# Binder variants against Cas2

The target is the bacterial CRISPR-associated endoribonuclease Cas2.

Target sequence: MSDPRRRYLVCYDIANPKRLRQVAKLLESYGTRLQYSVFECPLDDLRLEQAKADLRDTINADQDQVLFVSLGPEANDATLIIATLGLPYTVRSRVTII

Starting binder: MTPVEQVASMQRKIARAEREDPSIIVVELTRREAALFVVANRRYGIREALRKPLTDEEIREFAREAQ

This is the structural model for those sequences.
């Protein structure tokens, strides 16, 4: 069965602290946290729809937003984007705090 | 394509996807668009990065950070 996986950045803005923790825990089953509200999730089409359904059951559609950004097939080079978001960039760039 | 044009393309793609589901948005972005979004999201958060009319100066700043 050929089922191409794509790399997704999953970014979220959740208005409620309890829902925020629930969304983070949910996304841990799909991928790896890169930052406080950003995950990288390798998902095929089925897993993408599963993640969306789980989020719909968790978020408040009037107050919360979740964005899935496809970075393309896993074969694509995402190193620059991940490095920009990842701990080495954040640690090295202590001056990004505003 | 200039950074200003790339931000405009990104925002059009996001706006189109938002019409289908405003709370769970799924888009495909080019590498440059995604890098610019990442920088904007870090500065303003997702809600403003999606909708804020960015000045050309802000976009050039984001393009430098995305290099």
């Amino acid at each position: 069965m050929s089922d191409p996986r794509r790399r997704y950045l999953v970014c979220y803005d959740i208005a409620n602290p309890k829902r925020l923790r629930q969304v983070a825990k949910l996304l841990e089953s799909y991928g790896t946290r890169l930052q406080y509200s950003v995950f990288e999730c390798p998902l095929d089409d089925l897993r993408l729809e599963q993640a969306k359904a789980d989020l719909r059951d968790t978020i408040n559609a009037d107050q919360d937003q979740v964005l899935f950004v496809s970075l393309g097939p896993e074969a694509n080079d995402a190193t620059l984007i991940i490095a920009t978001l990842g701990l080495p960039y954040t640690v090295r760039s202590r001056v990004t705090i505003i | 394509m200039t950074p200003v044009e790339q931000v405009a393309s990104m925002q059009r793609k996001i706006a189109r996807a938002e019409r289908e589901d405003p709370s769970i948005i799924v888009v495909e972005l080019t590498r440059r668009e995604a890098a610019l979004f990442v920088v904007a999201n870090r500065r303003y958060g997702i809600r403003e990065a999606l909708r804020k009319p960015l000045t050309d100066e802000e976009i050039r700043e984001f393009a430098r950070e995305a290099q």

All structures and binding outcomes here are computed rather than measured, and may be mistaken.

## I46L

Q: Which binds more strongly, I46L or the starting design?

A: The variant is predicted to be stronger and becomes the incumbent. In the binder's third helix, isoleucine lies against target C11, D13 and L67. Leucine also reaches target Y12 and Q65, so its branching probably fits better, although binder R42 loses a hydrogen bond to target L85's backbone.

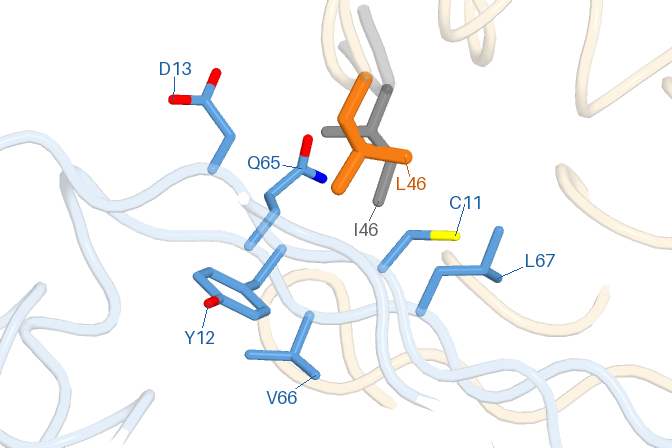
I46L (old side chain gray, new orange) with target C11, Y12, D13, Q65 and L67 in blue. Throughout, dashed lines are the polar contacts of just the one model drawn; the text goes by what most predictions agree on, which may be fewer bonds.

## I25V+V26P

Q: Would you keep I25V+V26P or drop it?

A: Drop it; predicted binding suffers badly. In the incumbent's strand, I25 forms backbone hydrogen bonds with target V66 and F68, while V26 rests against target K52 and F68. The variant cannot be placed reliably. Proline lacks an amide hydrogen and may distort the strand, but neither swap is tested alone.

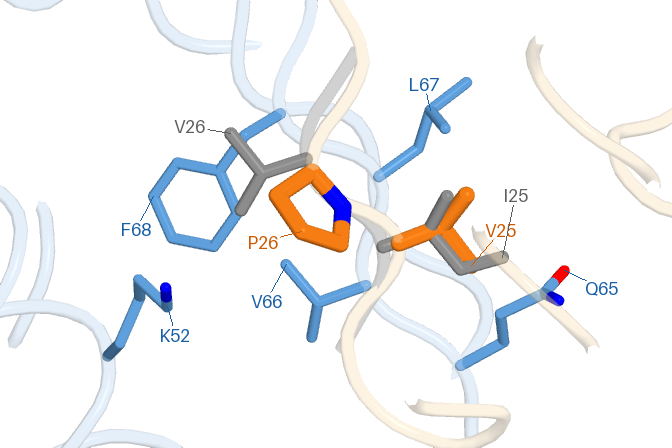
I25V+V26P beside target K52, V66, L67 and F68.

## F37V

Q: Does F37V make this a weaker binder?

A: Yes, it is modelled as weaker, so the incumbent stays. From the binder's second helix, phenylalanine spans target C11 and L67. Valine reaches only L67, probably leaving this nonpolar patch underfilled.

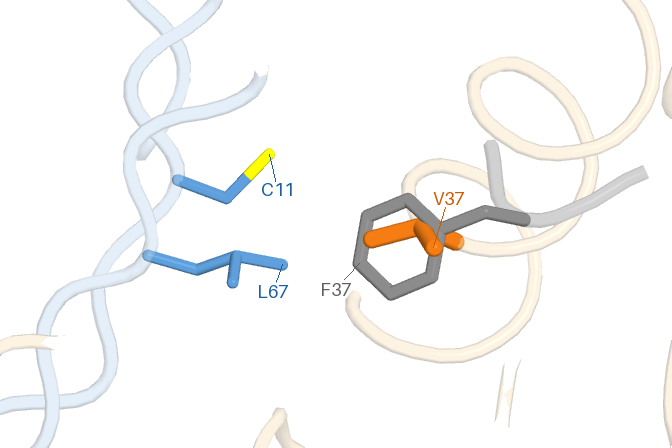
F37V with target C11 and L67.

## V38L

Q: Could you say whether V38L is a favorable swap?

A: It is predicted to be neutral, and the incumbent stands. Valine in the binder's second helix contacts target L85. The longer leucine adds target L9, with no evident benefit in this trial.

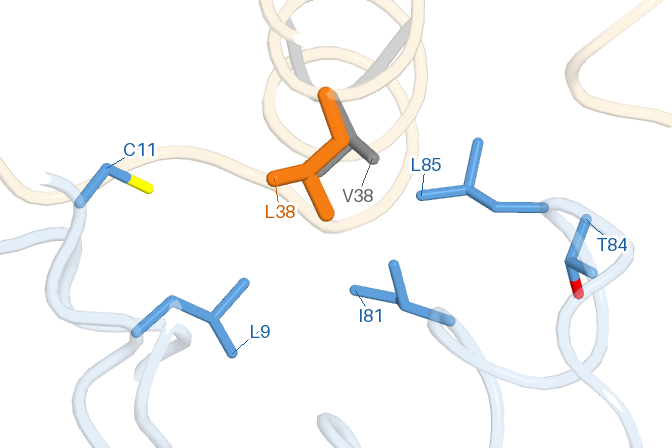
V38L near target L9, C11 and L85.

## R31E

Q: Compared with the incumbent, does R31E improve binding?

A: No, computed binding is on a par, so arginine stays. On the binder's second helix, R31 only grazes target N76. Glutamate lies against target L80 and I81 and hydrogen-bonds to the L80 backbone, yet these new contacts bring no advantage.

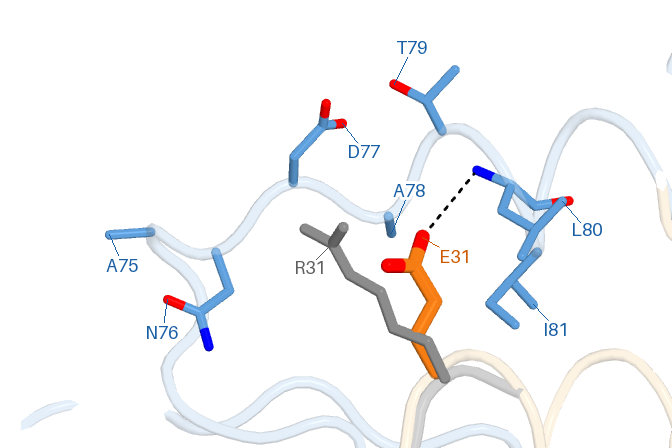
R31E near target N76, L80 and I81.

## V27T+V38L

Q: Should I expect V27T+V38L to boost binding?

A: Yes, a boost is predicted, and both swaps join the incumbent. In the binder's strand, threonine keeps valine's backbone hydrogen bonds with target F68 and S70 but loses contact with V69. Binder L38 adds target L9, and binder I25 meets target Q65. Since V38L alone is neutral, the swaps may work together, though the contacts do not show how.

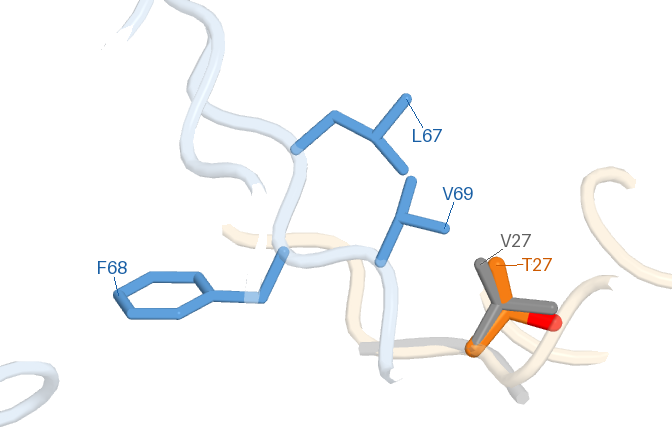
V27T alongside target L67, F68 and V69.

## I24E+R51N

Q: How does I24E+R51N rank against the incumbent?

A: The incumbent is predicted to bind more strongly and stays. Its strand residue I24 nestles among target K52, L55, R56, I59 and F68. Glutamate gives up L55 and I59 and forms a salt bridge with R56, while binder D21 loses its own, suggesting competition between the acids. In the binder's third helix, R51N removes a faint contact with target Q65. Either swap could be responsible.

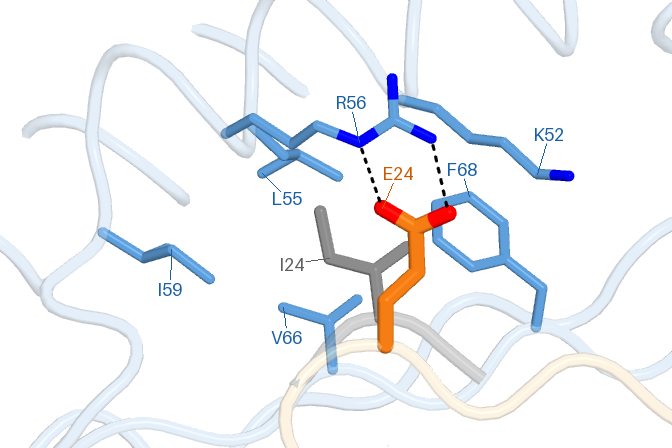
I24E among target K52, L55, R56, I59 and F68.

## L50N

Q: Is L50N one to keep or drop?

A: Either would do; modelled binding doesn't shift, and the incumbent is unchanged. Leucine in the binder's third helix skims target Q65 and L67, asparagine only Q65. Binder R47 gains contact with Q65, perhaps offsetting that small loss.

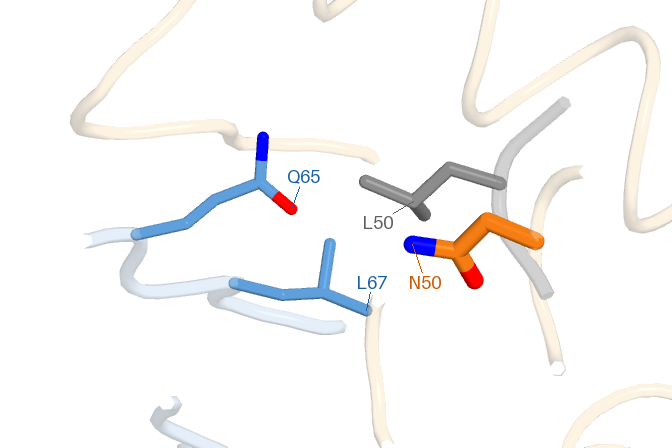
L50N with target Q65 and L67.

## L50I

Q: Does L50I weaken binding?

A: No, it is predicted to strengthen it, and enters the incumbent. Like leucine, isoleucine only brushes target Q65 and L67. Elsewhere, binder I14 gains contact with L67 and binder I25 loses Q65. The benefit may come indirectly, through the settling of neighboring side chains.

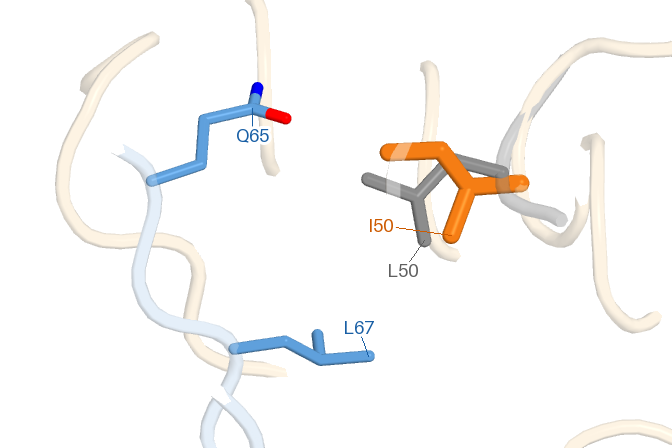
L50I with target Q65 and L67.

## F37L+I50R

Q: Is F37L+I50R favorable for binding?

A: No, the prediction is unfavorable, and both swaps are dropped. Binder F37 sits against target C11 and L67, whereas leucine hardly reaches L67 and V69. Binder R50 turns a light contact with target Q65 into a hydrogen bond, while binder L46 loses Q65. Losing the ring plausibly hurts, as with F37V, but this trial cannot separate the swaps.

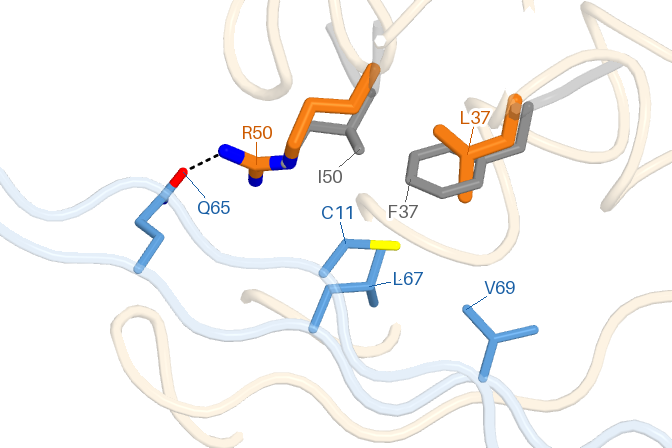
F37L+I50R near target C11, Q65, L67 and V69.

## E18D

Q: Does the E18D version bind better than the incumbent?

A: No, computed binding declines, so glutamate stays. From the binder's first helix, E18 hydrogen-bonds to target Q65, which aspartate scarcely reaches. Binder A35 also loses target L85. Being a carbon shorter, aspartate may hold its charge in a less suitable place.

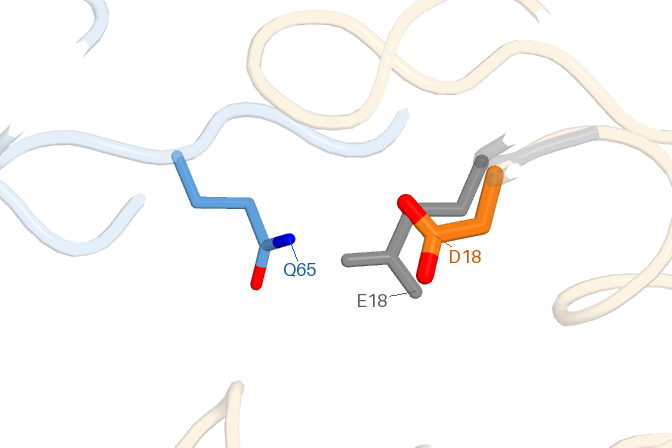
E18D beside target Q65.

## A15E

Q: Is a boost likely from A15E?

A: No, expect no change, and alanine remains. Neither side chain at this site in the binder's first helix makes lasting contact with the target, which probably explains why the added charge matters little.

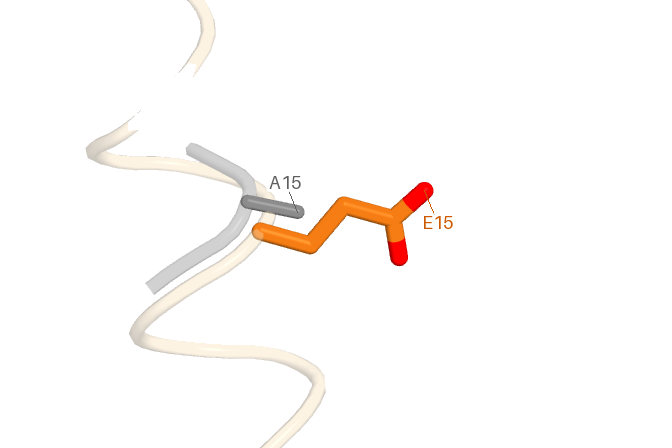
A15E, with no target residue close enough to draw.

## R31E in the current incumbent

Q: Which binds more strongly now, R31E or the incumbent?

A: Neither; they are predicted to be equivalent, so R31 stays. This binder arginine now lies against target I81 and T84. Glutamate contacts target L80 and I81 and again hydrogen-bonds to the L80 backbone. The site seems to accept either charge.

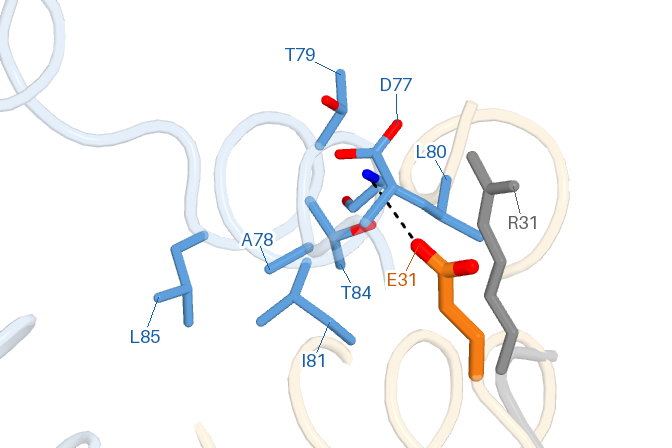
R31E near target L80, I81 and T84.

## Q67N

Q: Would you keep Q67N or drop it?

A: Either way, predicted binding holds steady, and the incumbent stands. The binder's last residue only grazes target G86, and the shorter asparagine has no consistent partner. There is apparently little to lose here.

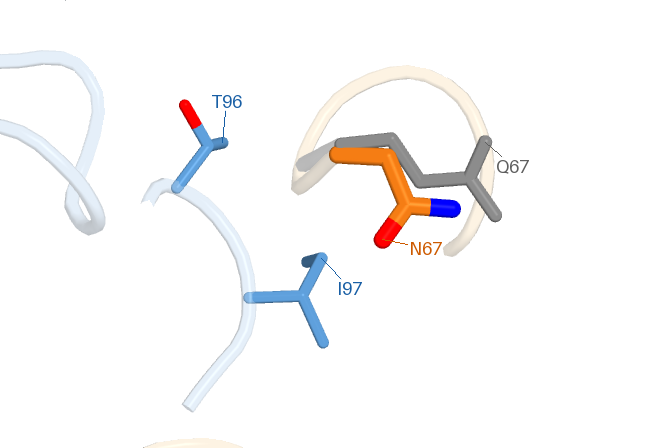
Q67N with target T96 and I97.

## E18Q

Q: Does E18Q make the binder weaker?

A: No, modelled binding is unchanged, and so is the incumbent. Like aspartate, glutamine loses the hydrogen bond to target Q65, so that loss alone cannot explain E18D. Glutamine preserves glutamate's length, which may matter more.

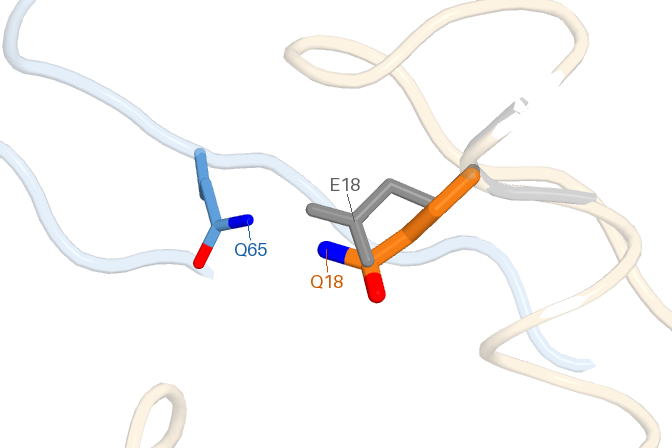
E18Q beside target Q65.

## A66S

Q: Would you call A66S favorable?

A: It is computed to be neutral and is not carried forward. Alanine in the binder's fourth helix brushes target L85, while the more polar serine makes no persistent contact. The position looks peripheral.

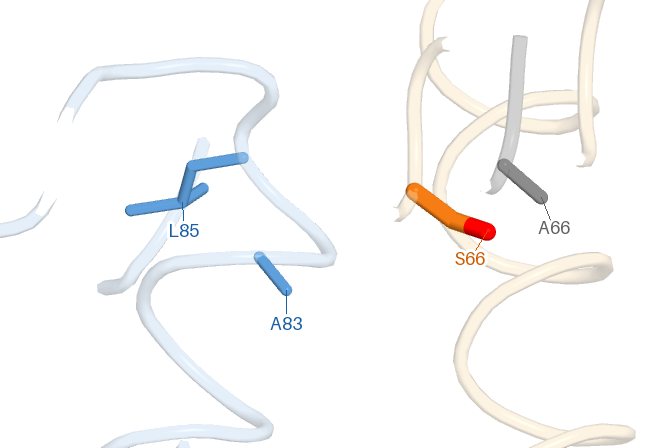
A66S near target A83 and L85.

## T27V

Q: Does T27V improve on the incumbent's binding?

A: No, predicted binding is level, so threonine stays. Valine restores contact with target V69 and keeps the backbone pairing with F68 and S70. Both side chains branch close to the backbone, which suits a strand, and threonine's hydroxyl appears dispensable in this design.

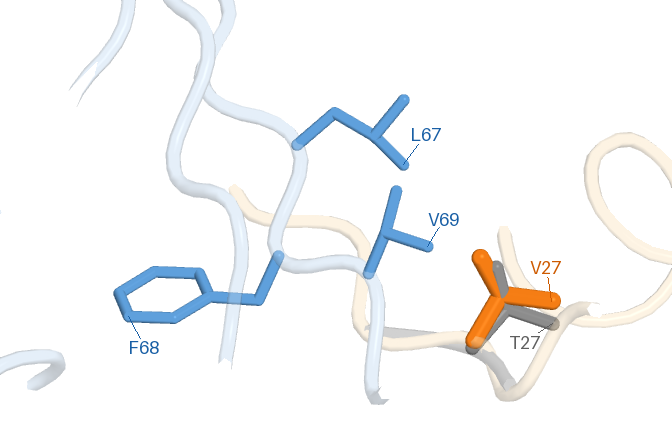
T27V alongside target L67, F68 and V69.

## I24Q

Q: Should I expect a boost from I24Q?

A: No, expect no change; the incumbent remains. Glutamine loses isoleucine's contacts with target L55 and I59 but hydrogen-bonds to target R56 and the K52 backbone, which may compensate. Unlike I24E+R51N, this uncharged swap preserves binder D21's salt bridge.

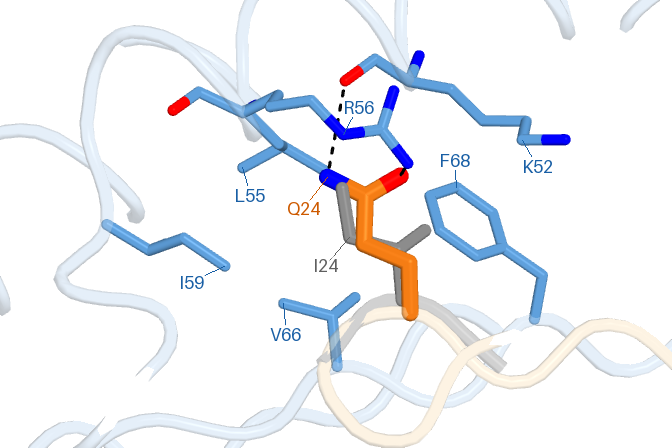
I24Q among target K52, L55, R56, I59 and F68.

## The final design and what Cas2 wants

The best design overall carries V27T+V38L+I46L+L50I and is predicted to bind far better than the start.

Final binder: MTPVEQVASMQRKIARAEREDPSIIVTELTRREAALFLVANRRYGLREAIRKPLTDEEIREFAREAQ

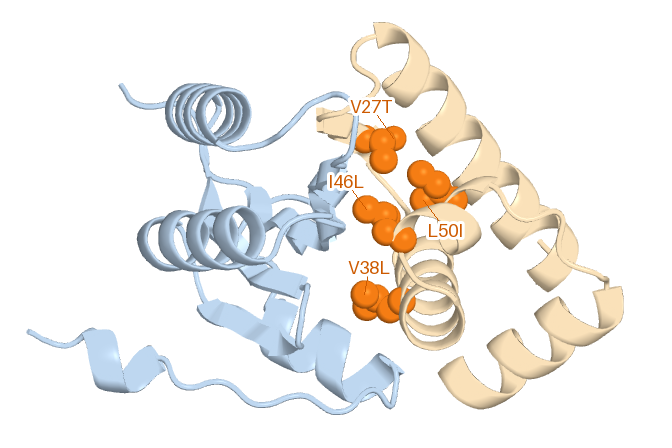
The final complex, with the target pale blue, the binder pale orange and side chains that differ from the start as orange spheres.

The predictions favor a binder whose residues 23 to 29 pair backbone to backbone with target V66, F68 and S70. Along this stretch, position 24 accepts isoleucine or glutamine, and position 27 threonine or valine. Salt bridges flank the pairing, from binder D21, E28 and R47 to target R6 (for E28), R56 (for D21) and D13 (for R47), though no trial swaps these residues.

Over the target's strands, the predictions favor well-fitted hydrophobic side chains. Binder F37 and L46 cover target C11 and L67. Isoleucine does best of the residues tried at binder 50, and binder L38, carried in with T27, reaches target L9. A long polar side chain suits binder 18, near target Q65, while the swaps tried at binder 15, 31, 66 and 67 make little difference.

The predictions argue against shrinking binder F37 or shortening E18. Proline in the binder's strand and an acid at its position 24 also look best avoided, although each is seen only alongside another swap.